Q: The target is a fluoroacetyl-CoA-specific thioesterase-like domain-containing protein from Actinomycetota, possibly just one domain: MSVRTGLRATVDITVTEDDTAVALGSGDVAVLATPRLLAVMEAATVEAVRGALDASRTTVGTRVQVEHLQATAVGRTVAVTAELTSVDGRLMRFAVVAQDHETRRLVATGEITRVAVDRRRFLARL

The starting binder is a nanobody, numbered sequentially: EVQVVESGGGLVQPGGSLRLSCAASGFTFSFSNVAIGWYRQAPGNQHERVAIISVSGAAMYPDSVKGRFTISRDNAKNTGYLQMNSLKSEDTAVYYCATIGPDWETGPIEYWGQGTQVTVSS

The two are predicted to dock like this:
Amino acid sequence: MSVRTGLRATVDITVTEDDTAVALGSGDVAVLATPRLLAVMEAATVEAVRGALDASRTTVGTRVQVEHLQATAVGRTVAVTAELTSVDGRLMRFAVVAQDHETRRLVATGEITRVAVDRRRFLARL
Amino acid sequence: EVQVVESGGGLVQPGGSLRLSCAASGFTFSFSNVAIGWYRQAPGNQHERVAIISVSGAAMYPDSVKGRFTISRDNAKNTGYLQMNSLKSEDTAVYYCATIGPDWETGPIEYWGQGTQVTVSS
Repeated sequence: MSVRTGLRATVDITVTEDDTAVALGSGDVAVLATPRLLAVMEAATVEAVRGALDASRTTVGTRVQVEHLQATAVGRTVAVTAELTSVDGRLMRFAVVAQDHETRRLVATGEITRVAVDRRRFLARL
Repeated sequence: EVQVVESGGGLVQPGGSLRLSCAASGFTFSFSNVAIGWYRQAPGNQHERVAIISVSGAAMYPDSVKGRFTISRDNAKNTGYLQMNSLKSEDTAVYYCATIGPDWETGPIEYWGQGTQVTVSS
């Protein structure tokens, strides 16, 4: 159980009306909101490294670069995959891809950076 | 008009290597704003994505090619690449490059080349 490249996870989201840009205030169209997609992408990065850190440590997101390439309608399911591609000290970089679960069309692609931190120390410094 | 042209296909023995190129032109915005994907289709099969590289350079591969294929891009030359190593007979297919960009209203967001044949045979 260690942090190493190749750690991967997939998280699915079935789009509801509460997940839309109009519902979240990030746009005025009833399609999957970019902020909601990003939250699922971060969840996939967390899942990819689940069990690789000891209990005293956690990760926090520090950088997101994502292209949201295709709109997703309410009722569709998007599969979001994150893979750890680089470890540089405490920095972990993940490739992320989202695709329509049924058709496999590319919905989004990008990179998310997380930092491993001591949980207690991080919270004490807020 | 956007054009995408693949090159570098051919006949190779199992275990061999090929490098495919994807030359793109005609974008009304910077090439550095498009994602690049490589897809393949063997006779009787559906398209399979074998590599994707984001605008920022993050890459992902399916298990069938991971460790053997590497996608890269040279934004100064408007070109993507697919390095294919340790080729197997199962890799025989027509390989297509697709560029995916943000131009929602003036045309398709995906532009595909005509394909280049890769044949792995002894």

Where does it sit?

A: Across target strands that include E67, A95 to V97 and T109 to E111, and loops carrying L69, Q70 and L106. All structures and binding changes here are computed, with no measurement to confirm them.

Q: Binder I100, in CDR3, rests against target L69 and L106. What does I100W do?

A: It is predicted to strengthen binding greatly, and this variant becomes the reference for further mutations. Tryptophan meets the same two leucines and probably covers their hydrophobic surface more fully. Binder I109 also reaches target L69, while binder I52 leaves target L106.

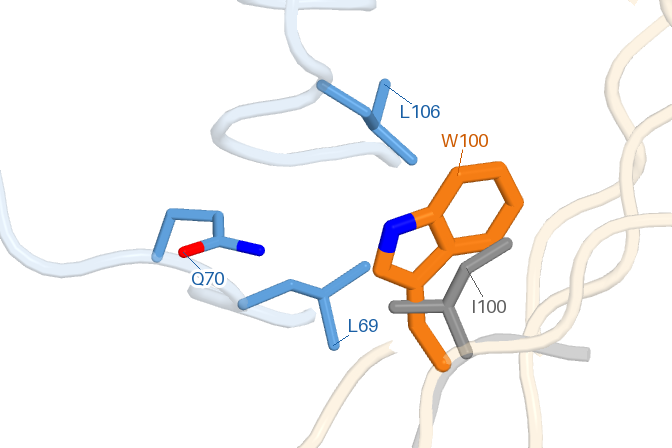
I100W beside target L69, Q70 and L106, with the old side chain gray, the new one orange and target residues blue. In every panel, a dashed line is a polar contact in that particular model; some don't hold up in repeat predictions, and the text doesn't count them.

Q: What about I109Q, replacing that CDR3 isoleucine against target L69?

A: The predicted effect is positive, so the reference takes it on. Glutamine makes no lasting target contact, but binder W104 gains contacts with target H68 and A71. The benefit may come from how the loop settles.

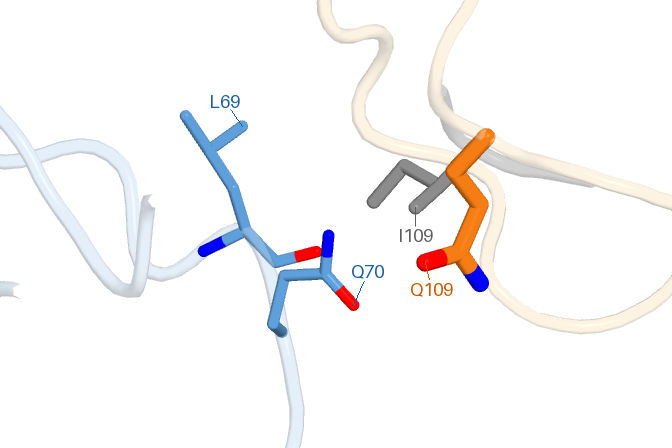
I109Q near target L69 and Q70.

Q: Binder T106, also in CDR3, has no stable target contact. How does T106K fare?

A: The predicted effect is neutral, and the reference stays. Lysine finds no partner either, which likely explains why its charge matters little.

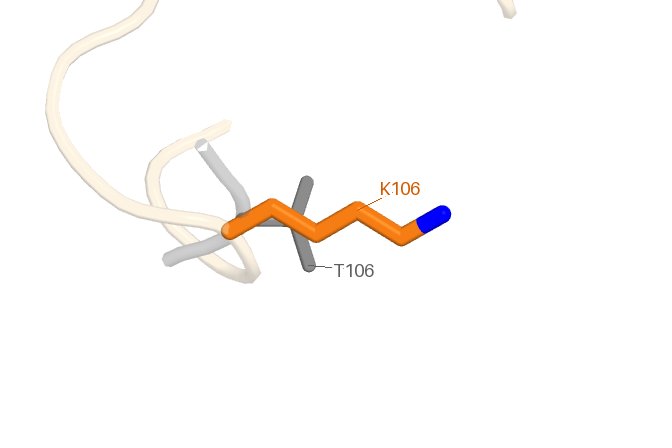
T106K, with no target residue close enough to show.

Q: Binder A35 in CDR1 grazes target L69 and T109, and binder G101 in CDR3 grazes that same leucine. What about A35V+G101F?

A: This variant is expected to be a stronger binder and becomes the reference. Valine nestles against target E67, L69 and T109, while phenylalanine only brushes L69. Binder I52 gains target L106 and T109, though hydrogen bonds from binder V55 to target E67 and binder W104 to target L69 disappear. Valine may fill a small gap, but neither mutation can be credited separately.

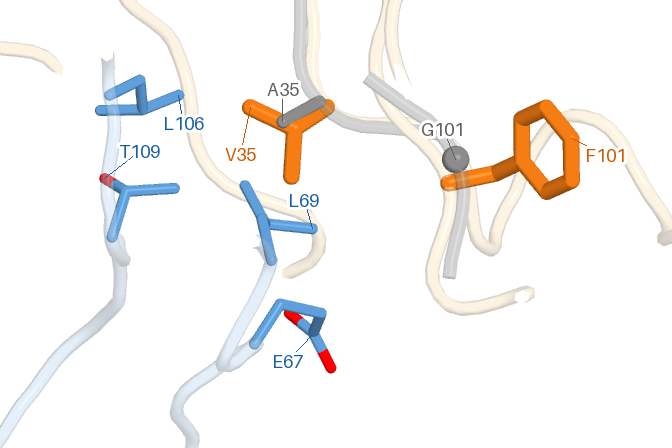
A35V+G101F with target E67, L69, L106 and T109.

Q: Binder S56, in CDR2, lies against target Q65. What happens with S56G?

A: Predicted binding is essentially unchanged, and the reference keeps serine. Glycine hardly reaches target Q65, suggesting that this contact contributes little.

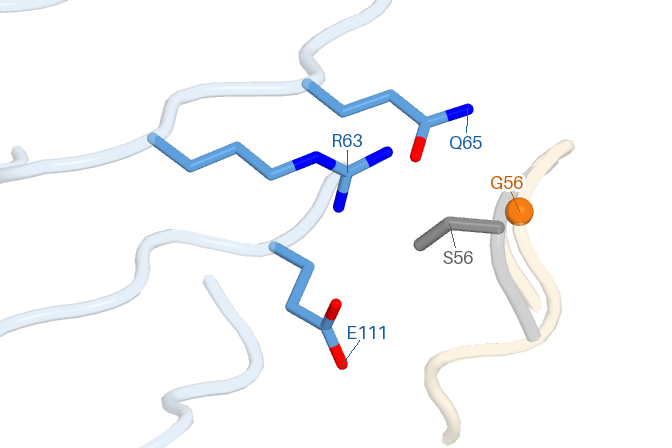
S56G near target R63, Q65 and E111.

Q: Binder S54 in CDR2 sits on target T109 and G110, and binder P102 in CDR3 skims target L69. What about S54E+P102G?

A: The pair is predicted to destabilize the complex severely and is dropped. No reliable pose emerges, so the new contacts are unknown. Glutamate may crowd the target strand, or glycine may loosen CDR3.

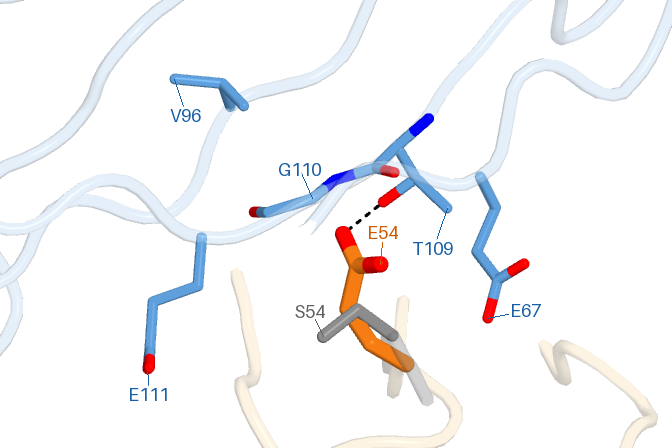
S54E with target E67, V96 and T109 to E111.

Q: And S54N+W104Q, changing that serine and the CDR3 tryptophan lying along target H68 to A71?

A: This variant is expected to be a much weaker binder, so the reference stands. Asparagine hydrogen-bonds to the backbone of target G110, while glutamine has no steady partner. Binder S56 and A58 lose target Q65 and A95, respectively. CDR2 may be displaced, though this pair alone cannot assign the blame.

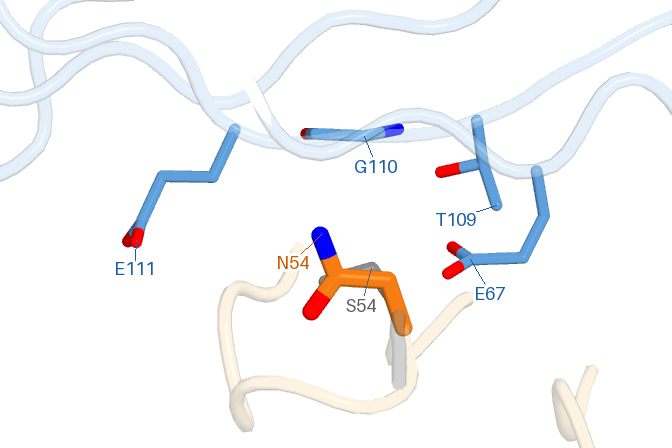
S54N with target E67 and T109 to E111.

Q: Binder W100 covers target L69 and L106. What does W100F do?

A: The complex is predicted to be about as stable, and tryptophan stays. Phenylalanine touches both leucines, although binder I52 loses target L106. A single aromatic ring seems sufficient.

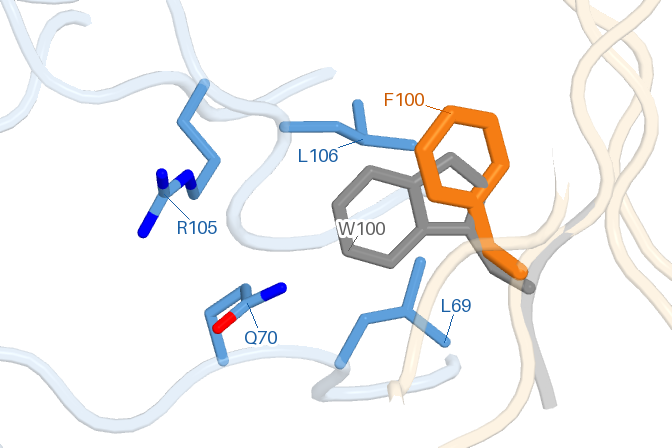
W100F beside target L69, Q70, R105 and L106.

Q: Binder F101 lightly touches target L69. What about F101Y?

A: The predicted effect is negligible, and phenylalanine remains. Tyrosine is just as peripheral, so its hydroxyl probably has little to engage.

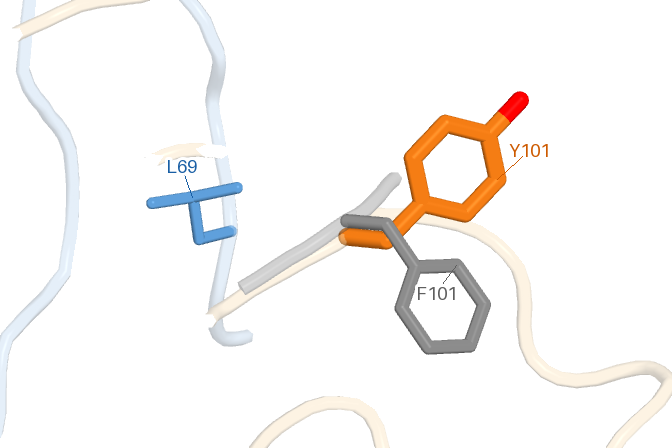
F101Y near target L69.

Q: In CDR2, binder V55 leans on target E67, and binder S56 on target Q65. How does V55Q+S56N fare?

A: It is predicted to weaken binding sharply and is not kept. Glutamine hydrogen-bonds to target E67, and asparagine to target Q65 and E111. Elsewhere, hydrogen bonds vanish between binder Q46 and target R104, and between the binder Y61 backbone and target R8. The new bonds may not repay the cost of shedding water and shifting the binder.

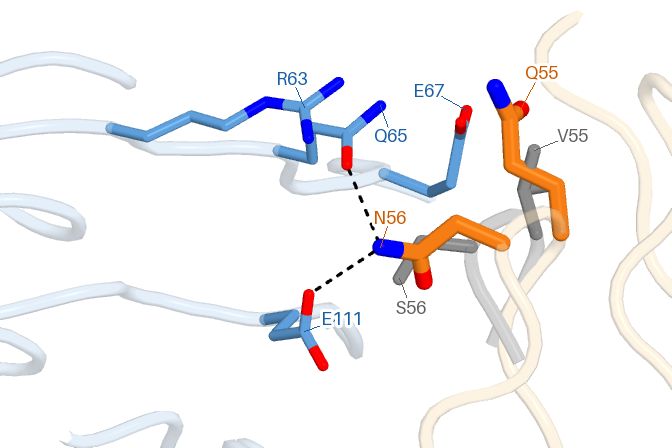
V55Q+S56N with target R63, Q65, E67 and E111.

Q: What does S54N do alone, replacing the serine on target T109 and G110?

A: The predicted effect is strongly negative, so serine stays. Asparagine keeps only target T109, and binder S56 and A58 again lose target Q65 and A95. This mutation is enough to account for the result with W104Q, probably because a larger side chain pushes CDR2 off the strands.

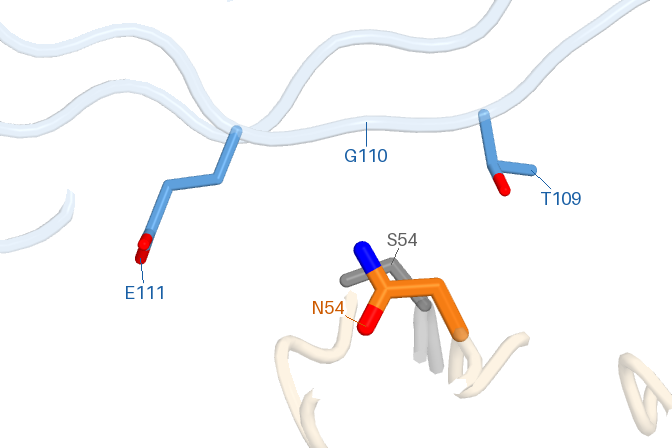
S54N against target T109, G110 and E111.

Q: Binder W104 spans target H68, L69, Q70 and A71. What about W104N?

A: This variant is expected to bind about equally well, and the reference is unchanged. Asparagine holds none of those contacts, so the contacts do not explain the result. The tryptophan appears dispensable despite its broad footprint.

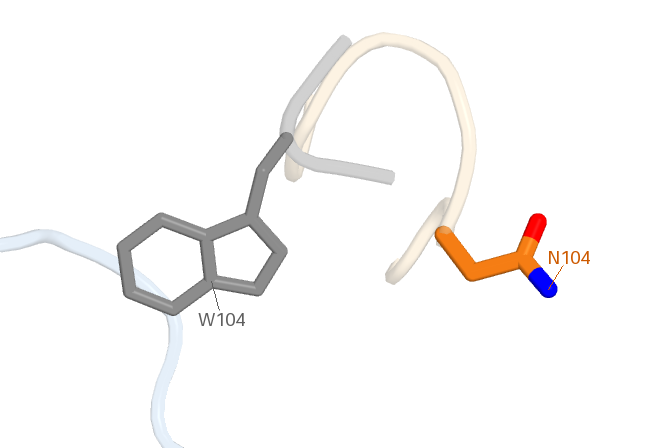
W104N, with the old binder overlaid on the new pose and no target residue near enough to show.

Q: Binder A58, in CDR2, contacts target A95 and E111. What happens with A58V?

A: It is predicted to destabilize the complex greatly, and alanine is retained. Valine keeps both partners, but binder S54 lifts off target T109 and G110, and binder Q46 loses its bond to target R104. The two extra methyl groups probably act as a wedge.

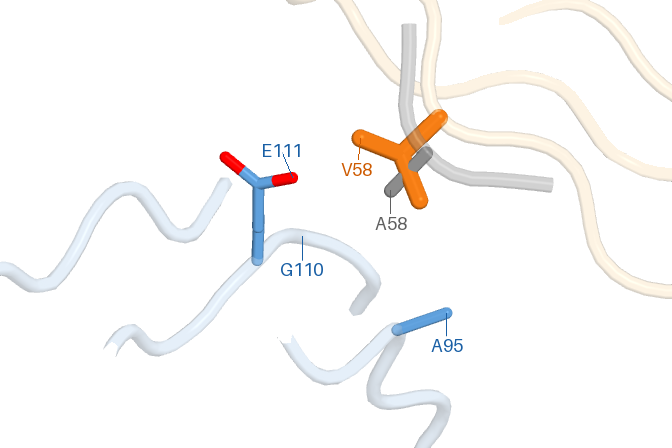
A58V beside target A95, G110 and E111.

Q: Binder M60 in CDR2 lies across target T81, A82 and A95 to V97, and binder W100 across target L69 and L106. What about M60Y+W100M?

A: A much weaker binder is expected, and the pair is set aside. Tyrosine keeps target T81 and V97 but trades the rest for E83 and R8, hydrogen-bonding to the arginine. Binder M100 misses target L69, and binder Q46 and Y61 lose their hydrogen bonds. Poorer hydrophobic fit at either mutated position could be responsible.

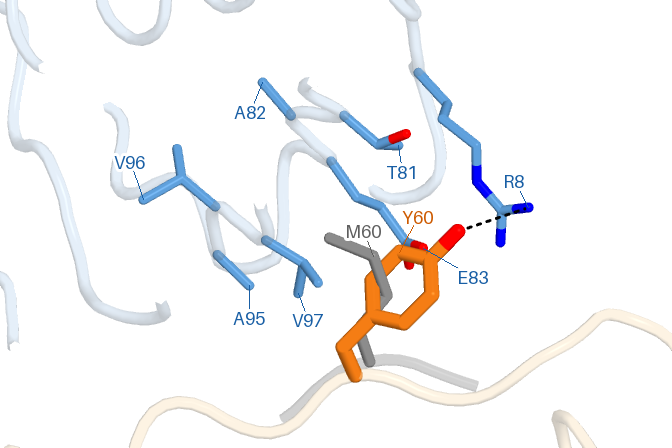
M60Y with target R8, T81 to E83 and A95 to V97.

Q: Binder V35 fits against target E67, L69 and T109. What does V35W do?

A: It is predicted to weaken binding drastically, so valine stays. The binder cannot be placed with confidence. Tryptophan is probably too bulky for a space that accepts alanine or valine.

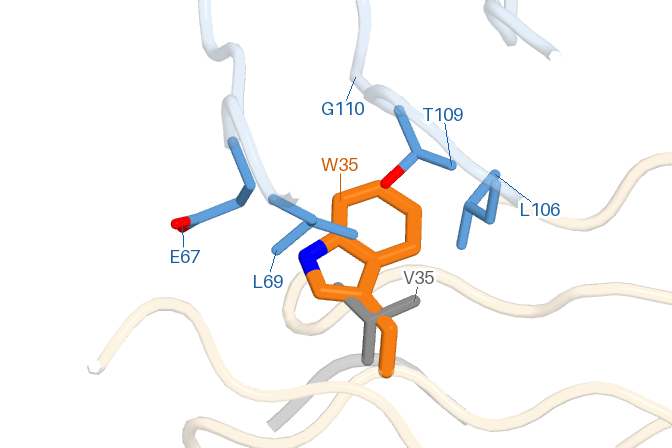
V35W with target E67, L69, L106, T109 and G110.

Q: Which variant comes out best overall?

A: The one carrying A35V+I100W+G101F+I109Q has a confidently modelled interface and is expected to be a much stronger binder than the start: EVQVVESGGGLVQPGGSLRLSCAASGFTFSFSNVVIGWYRQAPGNQHERVAIISVSGAAMYPDSVKGRFTISRDNAKNTGYLQMNSLKSEDTAVYYCATWFPDWETGPQEYWGQGTQVTVSS

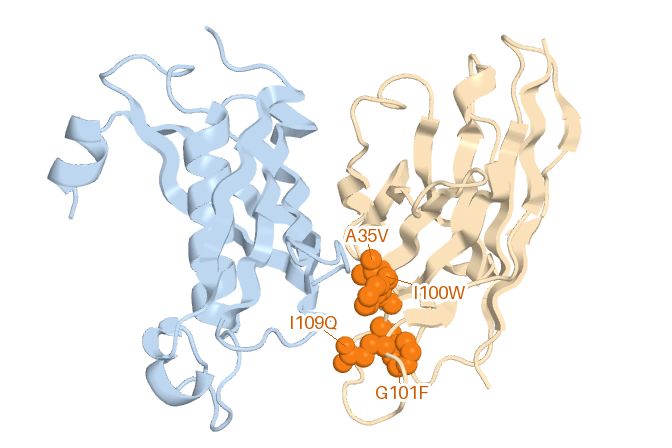
The final complex, with the target pale blue, the binder pale orange and side chains that differ from the start as orange spheres.

Q: What does this target want from a binder?

A: The predictions favor an aromatic residue at binder position 100, over target L69 and L106, and glutamine over isoleucine at binder 109. They also favor binder V35, paired with phenylalanine or tyrosine at 101. Against the target strands, they favor keeping binder S54 and A58 small and, less certainly, keeping the flexible, hydrophobic M60. Binder positions 104 and 106 look tolerant, and 56 accepts glycine. They argue against extra bulk at binder 54 or 58, tryptophan at 35, and larger polar residues at 55 and 56 together, even when these add hydrogen bonds.